How can a binder cover a large, oily side chain while satisfying the charges around it? This site on the energy transducer TonB, from the Acinetobacter calcoaceticus/baumannii complex, poses that problem: a helix displays a tryptophan among lysine, arginine, glutamate and serine side chains. All structures and binding effects described here are computed predictions rather than measurements.

Target sequence: MGPPLTIVEAEKYKQQYQKKIFKIWDVPPSSIGMSASVKVFLSDSGEIEQIIFLDKEDPKFKSSIEKAIWRASPFVLPSNPEVRKQVRKFNIKFVAK

Starting nanobody: EVQLVESGGGQVETGGSLRLSCQASGSVSSMHVLAWFRQRPGKEREFVATIITEDDRITYGSSVKGRFTISRDNAKSTVYLQMNSLKPEDTAVYYCYALGDEDKSWGQGTQVTVSS

A model of the two together, with the target as the first chain:
């Protein structure tokens, strides 16, 4: 049995969220070469509930990422309740190039 | 680091109004995001309202839209939350949030209690 269709659909939404965030992200020149792994939690309406950095990060690098995520919000959520539940929590790795 | 201090909480009857204030130690005009969150008894902290200061884009949580208004006064370095038509389910600790260039800050919270 292949992966549930809801997981496949959820991954498509999460990729769209990541693309939106990366398009808006203003990478500070001082941050080139840094990376961060981040968890994002959304409300049922797609608003930011929480942003968690998995490791300690340079303050300017961290703030630029938080700003990008806030500016990309709210995120459009799917209508299917099972897919909505999955996309309300997503991970992103930021790499400053 | 910007310091944030909330005030204006208290007890009010259902249908009443309260205005919360959040005094910042620095200019709120230099912040990128100004927001209010709340934590209801037994629940996780949840989004209430935000201002994206670049374009003054304001967004509300679905449970408060139409009843609450977020605003700011740059001259007083203050963020406000006007809460109208209060309901018992609005009972919570309300937290102010600000995101700047190199830091983010949370206030210590102010209690709002709505009695029936």

Numbering runs sequentially along each chain, not by an antibody scheme. Every substitution is in the binder, whose binding loops are CDR1, CDR2 and CDR3. Each variant is built on and compared with the working design, the best so far.

## Variant 1

What happens on changing glutamate 102 to leucine and lysine 104 to tyrosine in CDR3?

Result: The modelled interface deteriorates sharply, and no reliable binding position emerges. Glu102 lay against target Lys60, and Lys104 formed a salt bridge with target Glu66. Neutral replacements may forfeit useful charge pairing.

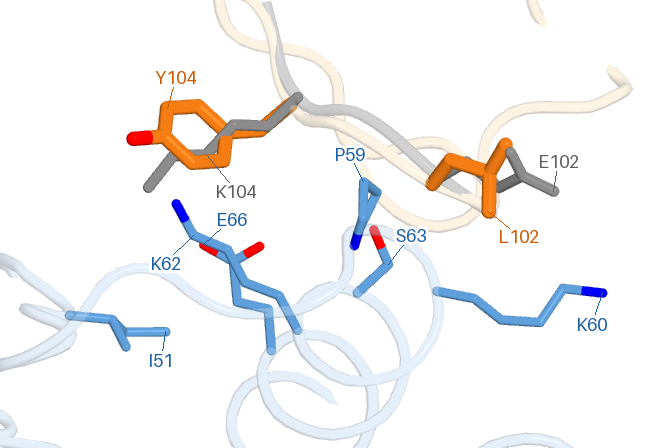
Glutamate 102 to leucine and lysine 104 to tyrosine, overlaid on the earlier pose near Lys60 and Glu66, with old side chains gray, new ones orange and these target residues blue. Dashes in these pictures mark polar contacts in a single prediction; the discussion ignores those that don't recur across predictions.

## Variant 2

How about histidine 32 to leucine in CDR1, with aspartate 103 to asparagine in CDR3?

Result: A large deterioration follows, leaving the modelled placement uncertain. His32 rested on target Lys67, and Asp103's backbone hydrogen-bonded to target Ser63. Asparagine keeps that backbone, so the lost charge or histidine ring may matter.

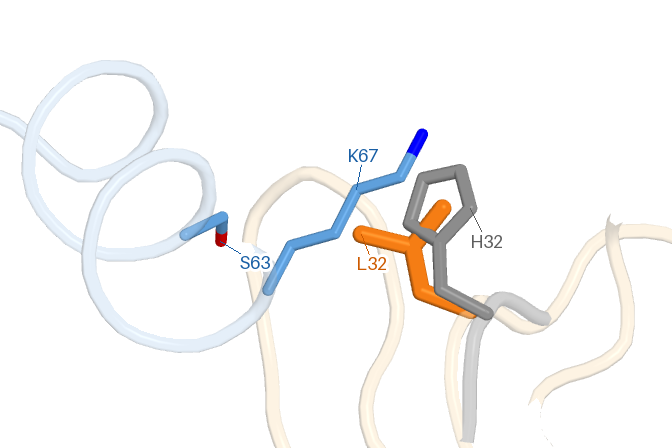
Histidine 32 to leucine beside target Ser63 and Lys67.

## Variant 3

What follows from isoleucine 52 to phenylalanine in CDR2 and tyrosine 97 to proline in CDR3?

Result: The modelled interface deteriorates badly, with no dependable pose. Both original residues touched target Trp70. Phenylalanine may crowd it, while proline removes an aromatic neighbour and could distort the binder's backbone.

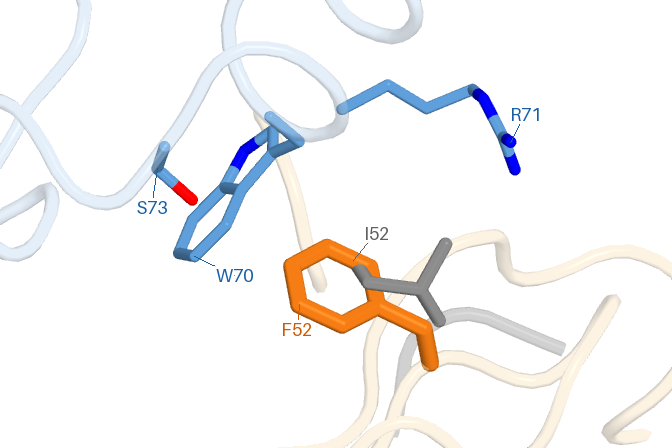
Isoleucine 52 to phenylalanine near target Trp70 and Arg71.

## Variant 4

What do histidine 32 to tyrosine and, in CDR3, glycine 100 to serine do?

Result: The modelled interface deteriorates. Tyr32 still meets target Lys67, and Ser100 gains a backbone hydrogen bond to target Ser63, which glycine only grazed. However, binder Glu102 leaves target Lys60. A new hydrogen bond need not mean a net gain.

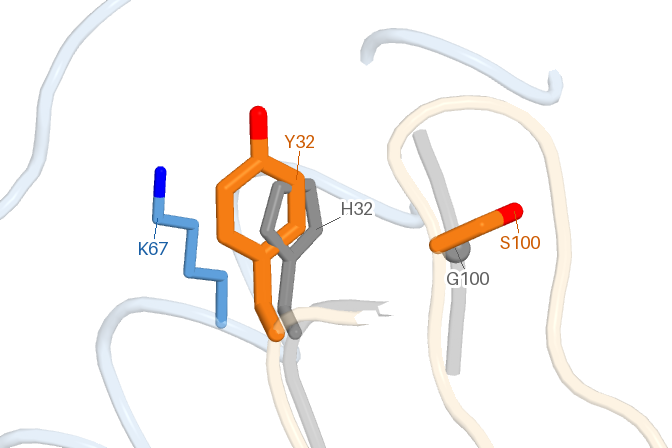
Histidine 32 to tyrosine and glycine 100 to serine, with target Lys67.

## Variant 5

What do isoleucine 52 to leucine and glycine 100 to threonine do?

Result: The modelled interface improves, and both substitutions enter the working design. Position 52 moves its contact from target Trp70 to Arg71, and Thr100 gains a backbone hydrogen bond to target Ser63. Binder Lys104 loses its packing against target Glu66 but no longer sits near the like-charged target Lys62. Less repulsion or a stiffer loop could help, though neither substitution is tested alone.

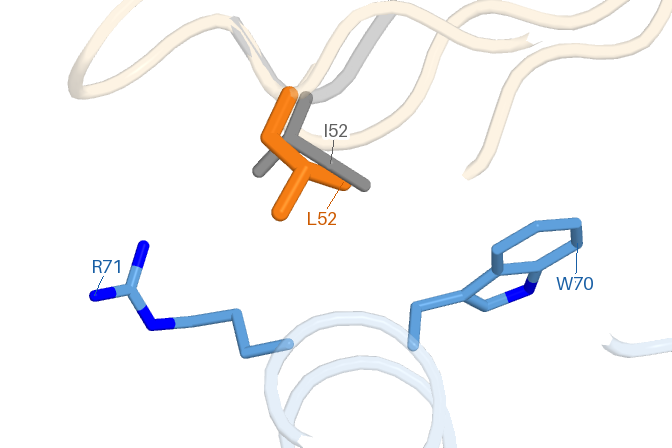
Isoleucine 52 to leucine beside target Trp70 and Arg71.

## Variant 6

How does the design respond to leucine 52 to methionine and, in CDR3, leucine 99 to arginine?

Result: The modelled interface deteriorates severely, and the binder cannot be placed reliably. Leu52 lay against target Arg71, and Leu99 against target Glu66 and Lys67. Those charged side chains have hydrocarbon stems, which may suit leucine better than arginine.

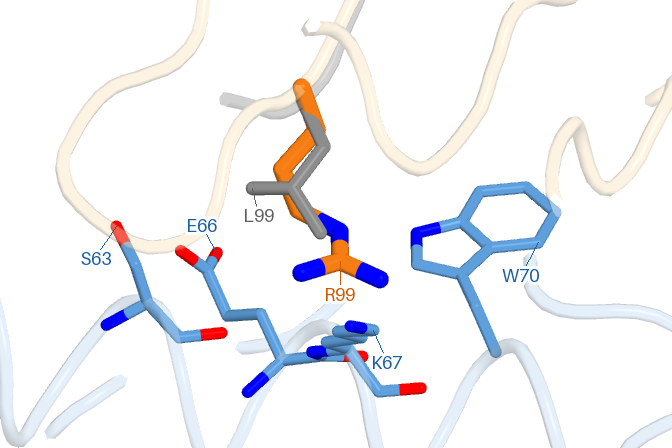
Leucine 99 to arginine, overlaid on the earlier pose near target Glu66 and Lys67.

## Variant 7

What comes of aspartate 55 to glutamate in CDR2, with glutamate 102 to threonine?

Result: This pair improves the modelled interface and is carried forward. Asp55 had no lasting contact, whereas the longer Glu55 forms a salt bridge with target Arg71. Thr102 only brushes target Pro59 and Ser63, giving up Glu102's backbone hydrogen bond to that serine. Binder Glu54 gains a salt bridge to target Lys67, while Leu52 and Lys104 settle against target Trp70 and Glu66, respectively. Better charge pairing plausibly contributes.

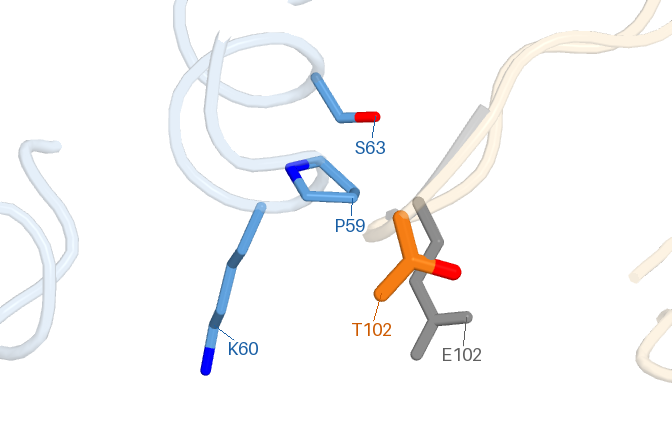
Glutamate 102 to threonine near target Pro59, Lys60 and Ser63.

## Variant 8

What if we change leucine 99 to lysine and threonine 102 to phenylalanine?

Result: The modelled interface deteriorates steeply, leaving no trustworthy pose. Lysine would put positive charge where Leu99 touched target Lys67, and phenylalanine adds bulk where Thr102 skimmed the helix. Either could be responsible.

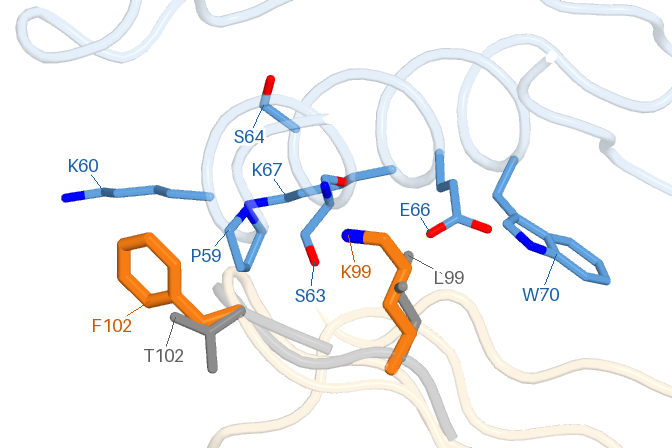
Leucine 99 to lysine and threonine 102 to phenylalanine, overlaid on the earlier pose near target Pro59, Ser63 and Lys67.

## Variant 9

How do glutamate 55 to aspartate and, in CDR3, aspartate 101 to glutamine fare?

Result: The modelled interface deteriorates greatly. Asp55 loses the salt bridge to target Arg71, probably for lack of reach. Gln101 only grazes target Lys60 and Ser63, without Asp101's backbone hydrogen bond to the serine.

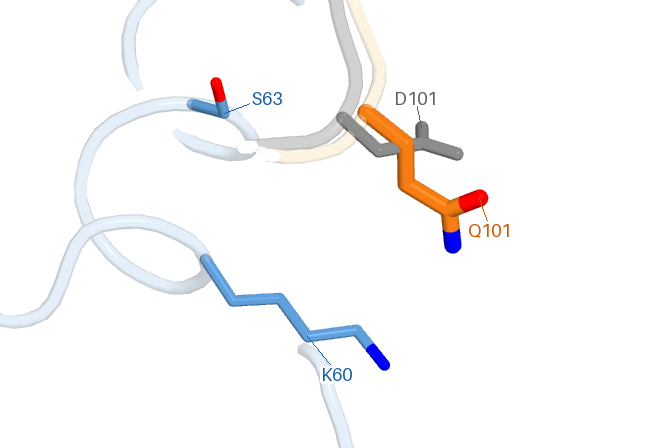
Aspartate 101 to glutamine beside target Lys60 and Ser63.

## Variant 10

Where do tyrosine 97 to glutamate and threonine 100 to histidine lead?

Result: The modelled interface deteriorates markedly, and the pose shifts. Tyr97 pressed against and hydrogen-bonded to target Trp70; Glu97 instead bonds to target Ser79. His100 merely brushes target Gln16, and binder positions 100 and 103 lose their bonds to target Ser63. Removing the aromatic ring may help dislodge the loop.

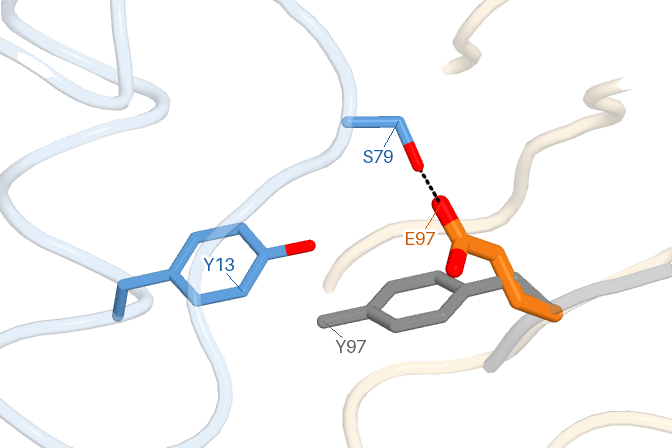
Tyrosine 97 to glutamate near target Tyr13 and Ser79, with the old binder overlaid on the new pose.

## Variant 11

What is the effect of histidine 32 to serine and threonine 100 to alanine?

Result: Together they make the modelled interface deteriorate. Yet Ser32 still touches target Lys67, and Ala100 keeps the backbone hydrogen bond to target Ser63. The contacts do not explain this loss.

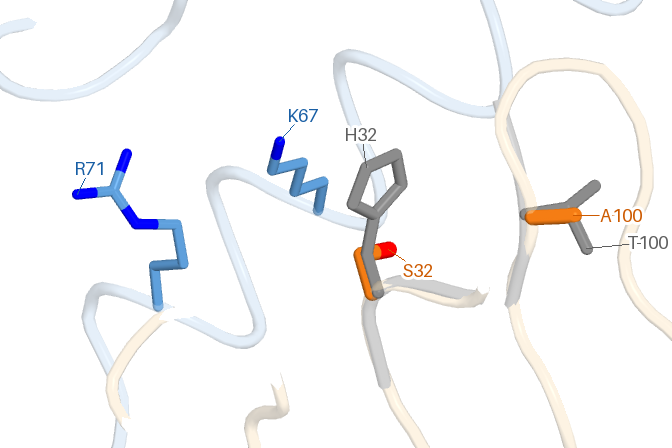
Histidine 32 to serine and threonine 100 to alanine, with target Lys67 and Arg71.

## Variant 12

How about threonine 100 to glycine with lysine 104 to aspartate?

Result: Deterioration of the modelled interface is severe, and placement becomes uncertain. Aspartate would face target Glu66 with a like charge where Lys104 made a salt bridge. Glycine may also loosen the backbone that bonded to target Ser63.

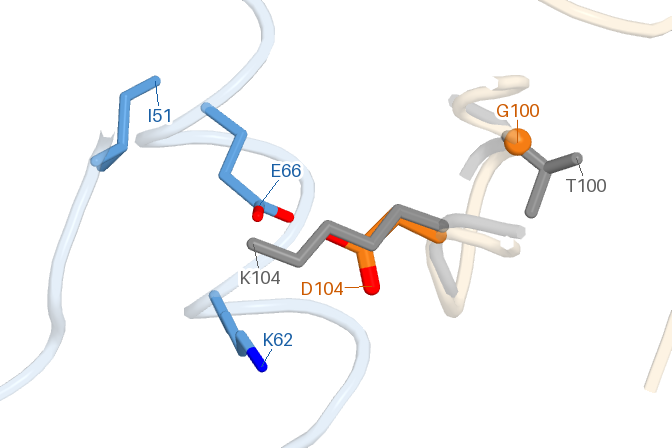
Lysine 104 to aspartate and threonine 100 to glycine, with target Lys62 and Glu66.

## Variant 13

What follows from valine 33 to threonine in CDR1 and arginine 57 to tyrosine in CDR2?

Result: The modelled interface deteriorates sharply, without a convincing pose. Threonine adds polarity where Val33 met target Trp70. Tyrosine probably cannot reproduce Arg57's hydrogen bonds to the backbone of target Arg71 and Ser73.

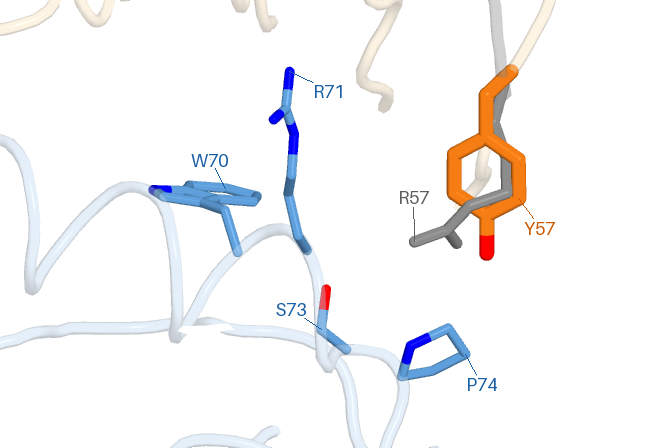
Arginine 57 to tyrosine, overlaid on the earlier pose near target Arg71 and Ser73.

## Variant 14

What happens with threonine 50 to leucine in CDR2 and leucine 99 to asparagine?

Result: The modelled interface deteriorates badly as the binder adopts a different pose. Position 50 leaves target Trp70 for Val8 and Glu11, while position 99 trades target Glu66 and Lys67 for a faint touch on Lys12. Added bulk or polarity may spoil the original fit.

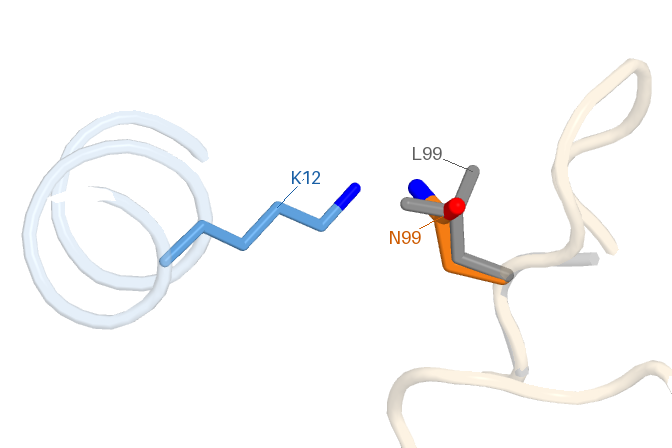
Leucine 99 to asparagine near target Lys12, with the old binder overlaid on the new pose.

## Variant 15

How do tyrosine 97 to lysine and aspartate 101 to tryptophan fare?

Result: A large deterioration leaves the modelled interface poorly defined. Lysine lacks the ring that met target Trp70, and tryptophan may disturb the loop where Asp101 bonded to target Ser63.

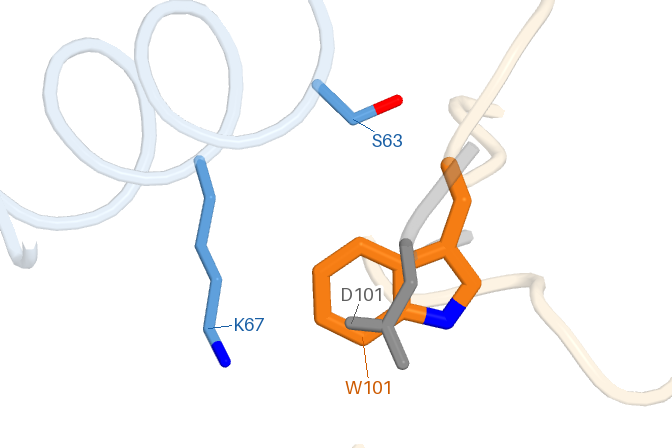
Aspartate 101 to tryptophan beside target Ser63 and Lys67.

## Variant 16

What comes of alanine 35 to serine in CDR1 and leucine 99 to isoleucine?

Result: The modelled interface deteriorates greatly, with no reliable placement. Ala35 only grazed target Trp70, while Leu99 lay along target Glu66 and Lys67. Isoleucine is similarly oily, so its different branching, or serine's added hydroxyl, may be the difficulty.

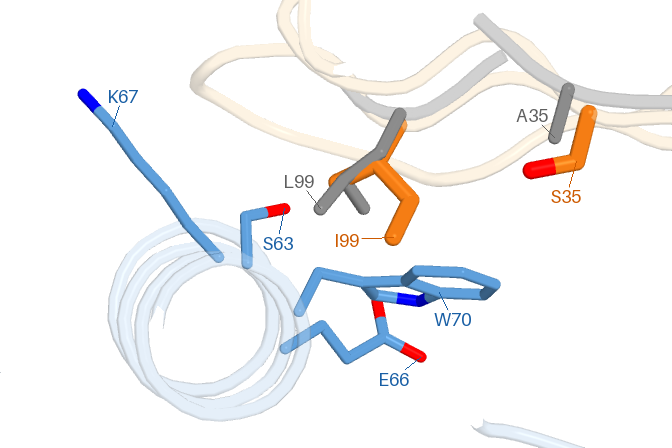
Leucine 99 to isoleucine and alanine 35 to serine near target Glu66, Lys67 and Trp70.

## Variant 17

What if we change leucine 99 to phenylalanine and aspartate 101 to asparagine?

Result: The modelled interface deteriorates steeply, and its pose is uncertain. A rigid ring may not fit leucine's place against target Glu66 and Lys67. Asparagine also removes a charge from the segment that bonded to target Ser63.

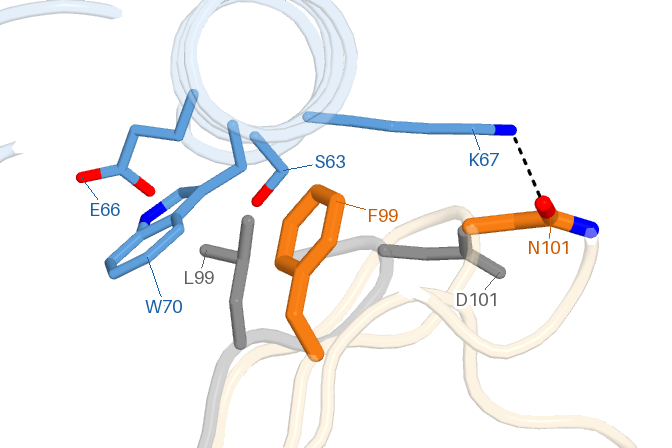
Leucine 99 to phenylalanine and aspartate 101 to asparagine near target Ser63, Glu66 and Lys67.

## Variant 18

Where do arginine 57 to threonine and leucine 99 to glutamine lead?

Result: The modelled interface deteriorates severely, with no clear binding position. Threonine is probably too short to replace Arg57's bonds to the target backbone, and glutamine puts a polar amide where leucine packed against the helix.

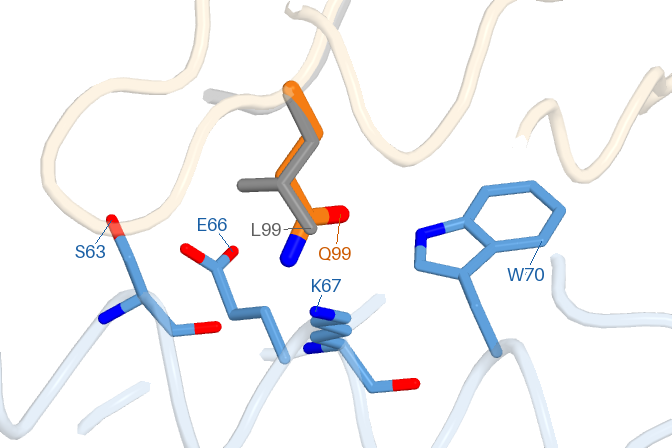
Leucine 99 to glutamine, overlaid on the earlier pose near target Glu66 and Lys67.

## Variant 19

What do threonine 100 to glycine and threonine 102 to glutamate, both returns to the starting sequence, do?

Result: The modelled interface deteriorates. Gly100 loses the backbone hydrogen bond to target Ser63. Glu102 rests on target Lys60 again and binder Thr59 regains target Glu47, but binder Lys104 returns near target Lys62. The lost bond and renewed repulsion may outweigh the recovered packing.

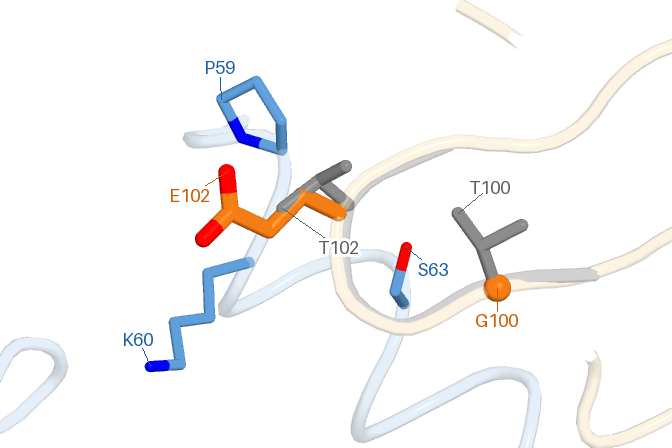
Threonine 102 to glutamate and threonine 100 to glycine near target Pro59, Lys60 and Ser63.

## What the predictions favor

The best design is variant 7, whose modelled interface is confidently placed and greatly improved over the start. It carries isoleucine 52 to leucine, aspartate 55 to glutamate, glycine 100 to threonine and glutamate 102 to threonine.

Final sequence: EVQLVESGGGQVETGGSLRLSCQASGSVSSMHVLAWFRQRPGKEREFVATILTEEDRITYGSSVKGRFTISRDNAKSTVYLQMNSLKPEDTAVYYCYALTDTDKSWGQGTQVTVSS

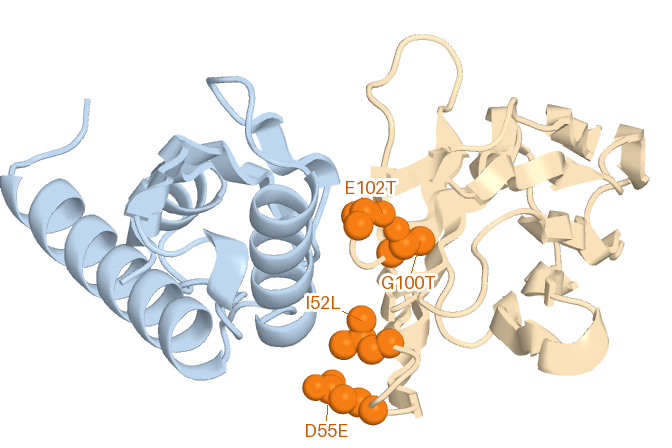
The whole final complex, with the target pale blue, the binder pale orange and side chains that differ from the start as orange spheres.

Because substitutions come in pairs, preferences at single positions are inferences. The predictions favor surrounding target Trp70 with aromatic and compact side chains: binder Val33, Thr50, Leu52, Tyr97 and the framework's Phe37 and Phe47. Beside them, binder Leu99 lies against target Glu66 and Lys67, and binder His32 also meets that lysine.

Around this core, they favor opposite charges with enough reach: binder Glu54, Glu55 and Lys104 pair with target Lys67, Arg71 and Glu66, respectively. Binder Arg57 bonds to the target backbone, while the backbones of binder Thr100, Asp101 and Asp103 engage target Ser63.

They disfavor removing the binder's aromatic ring at 97, arginine at 57, aspartate at 101 or positive charge at 104, and restoring glycine at 100. Binder Leu99 deserves particular caution: in every variant that replaces it, even with another hydrophobic residue, the modelled interface deteriorates sharply.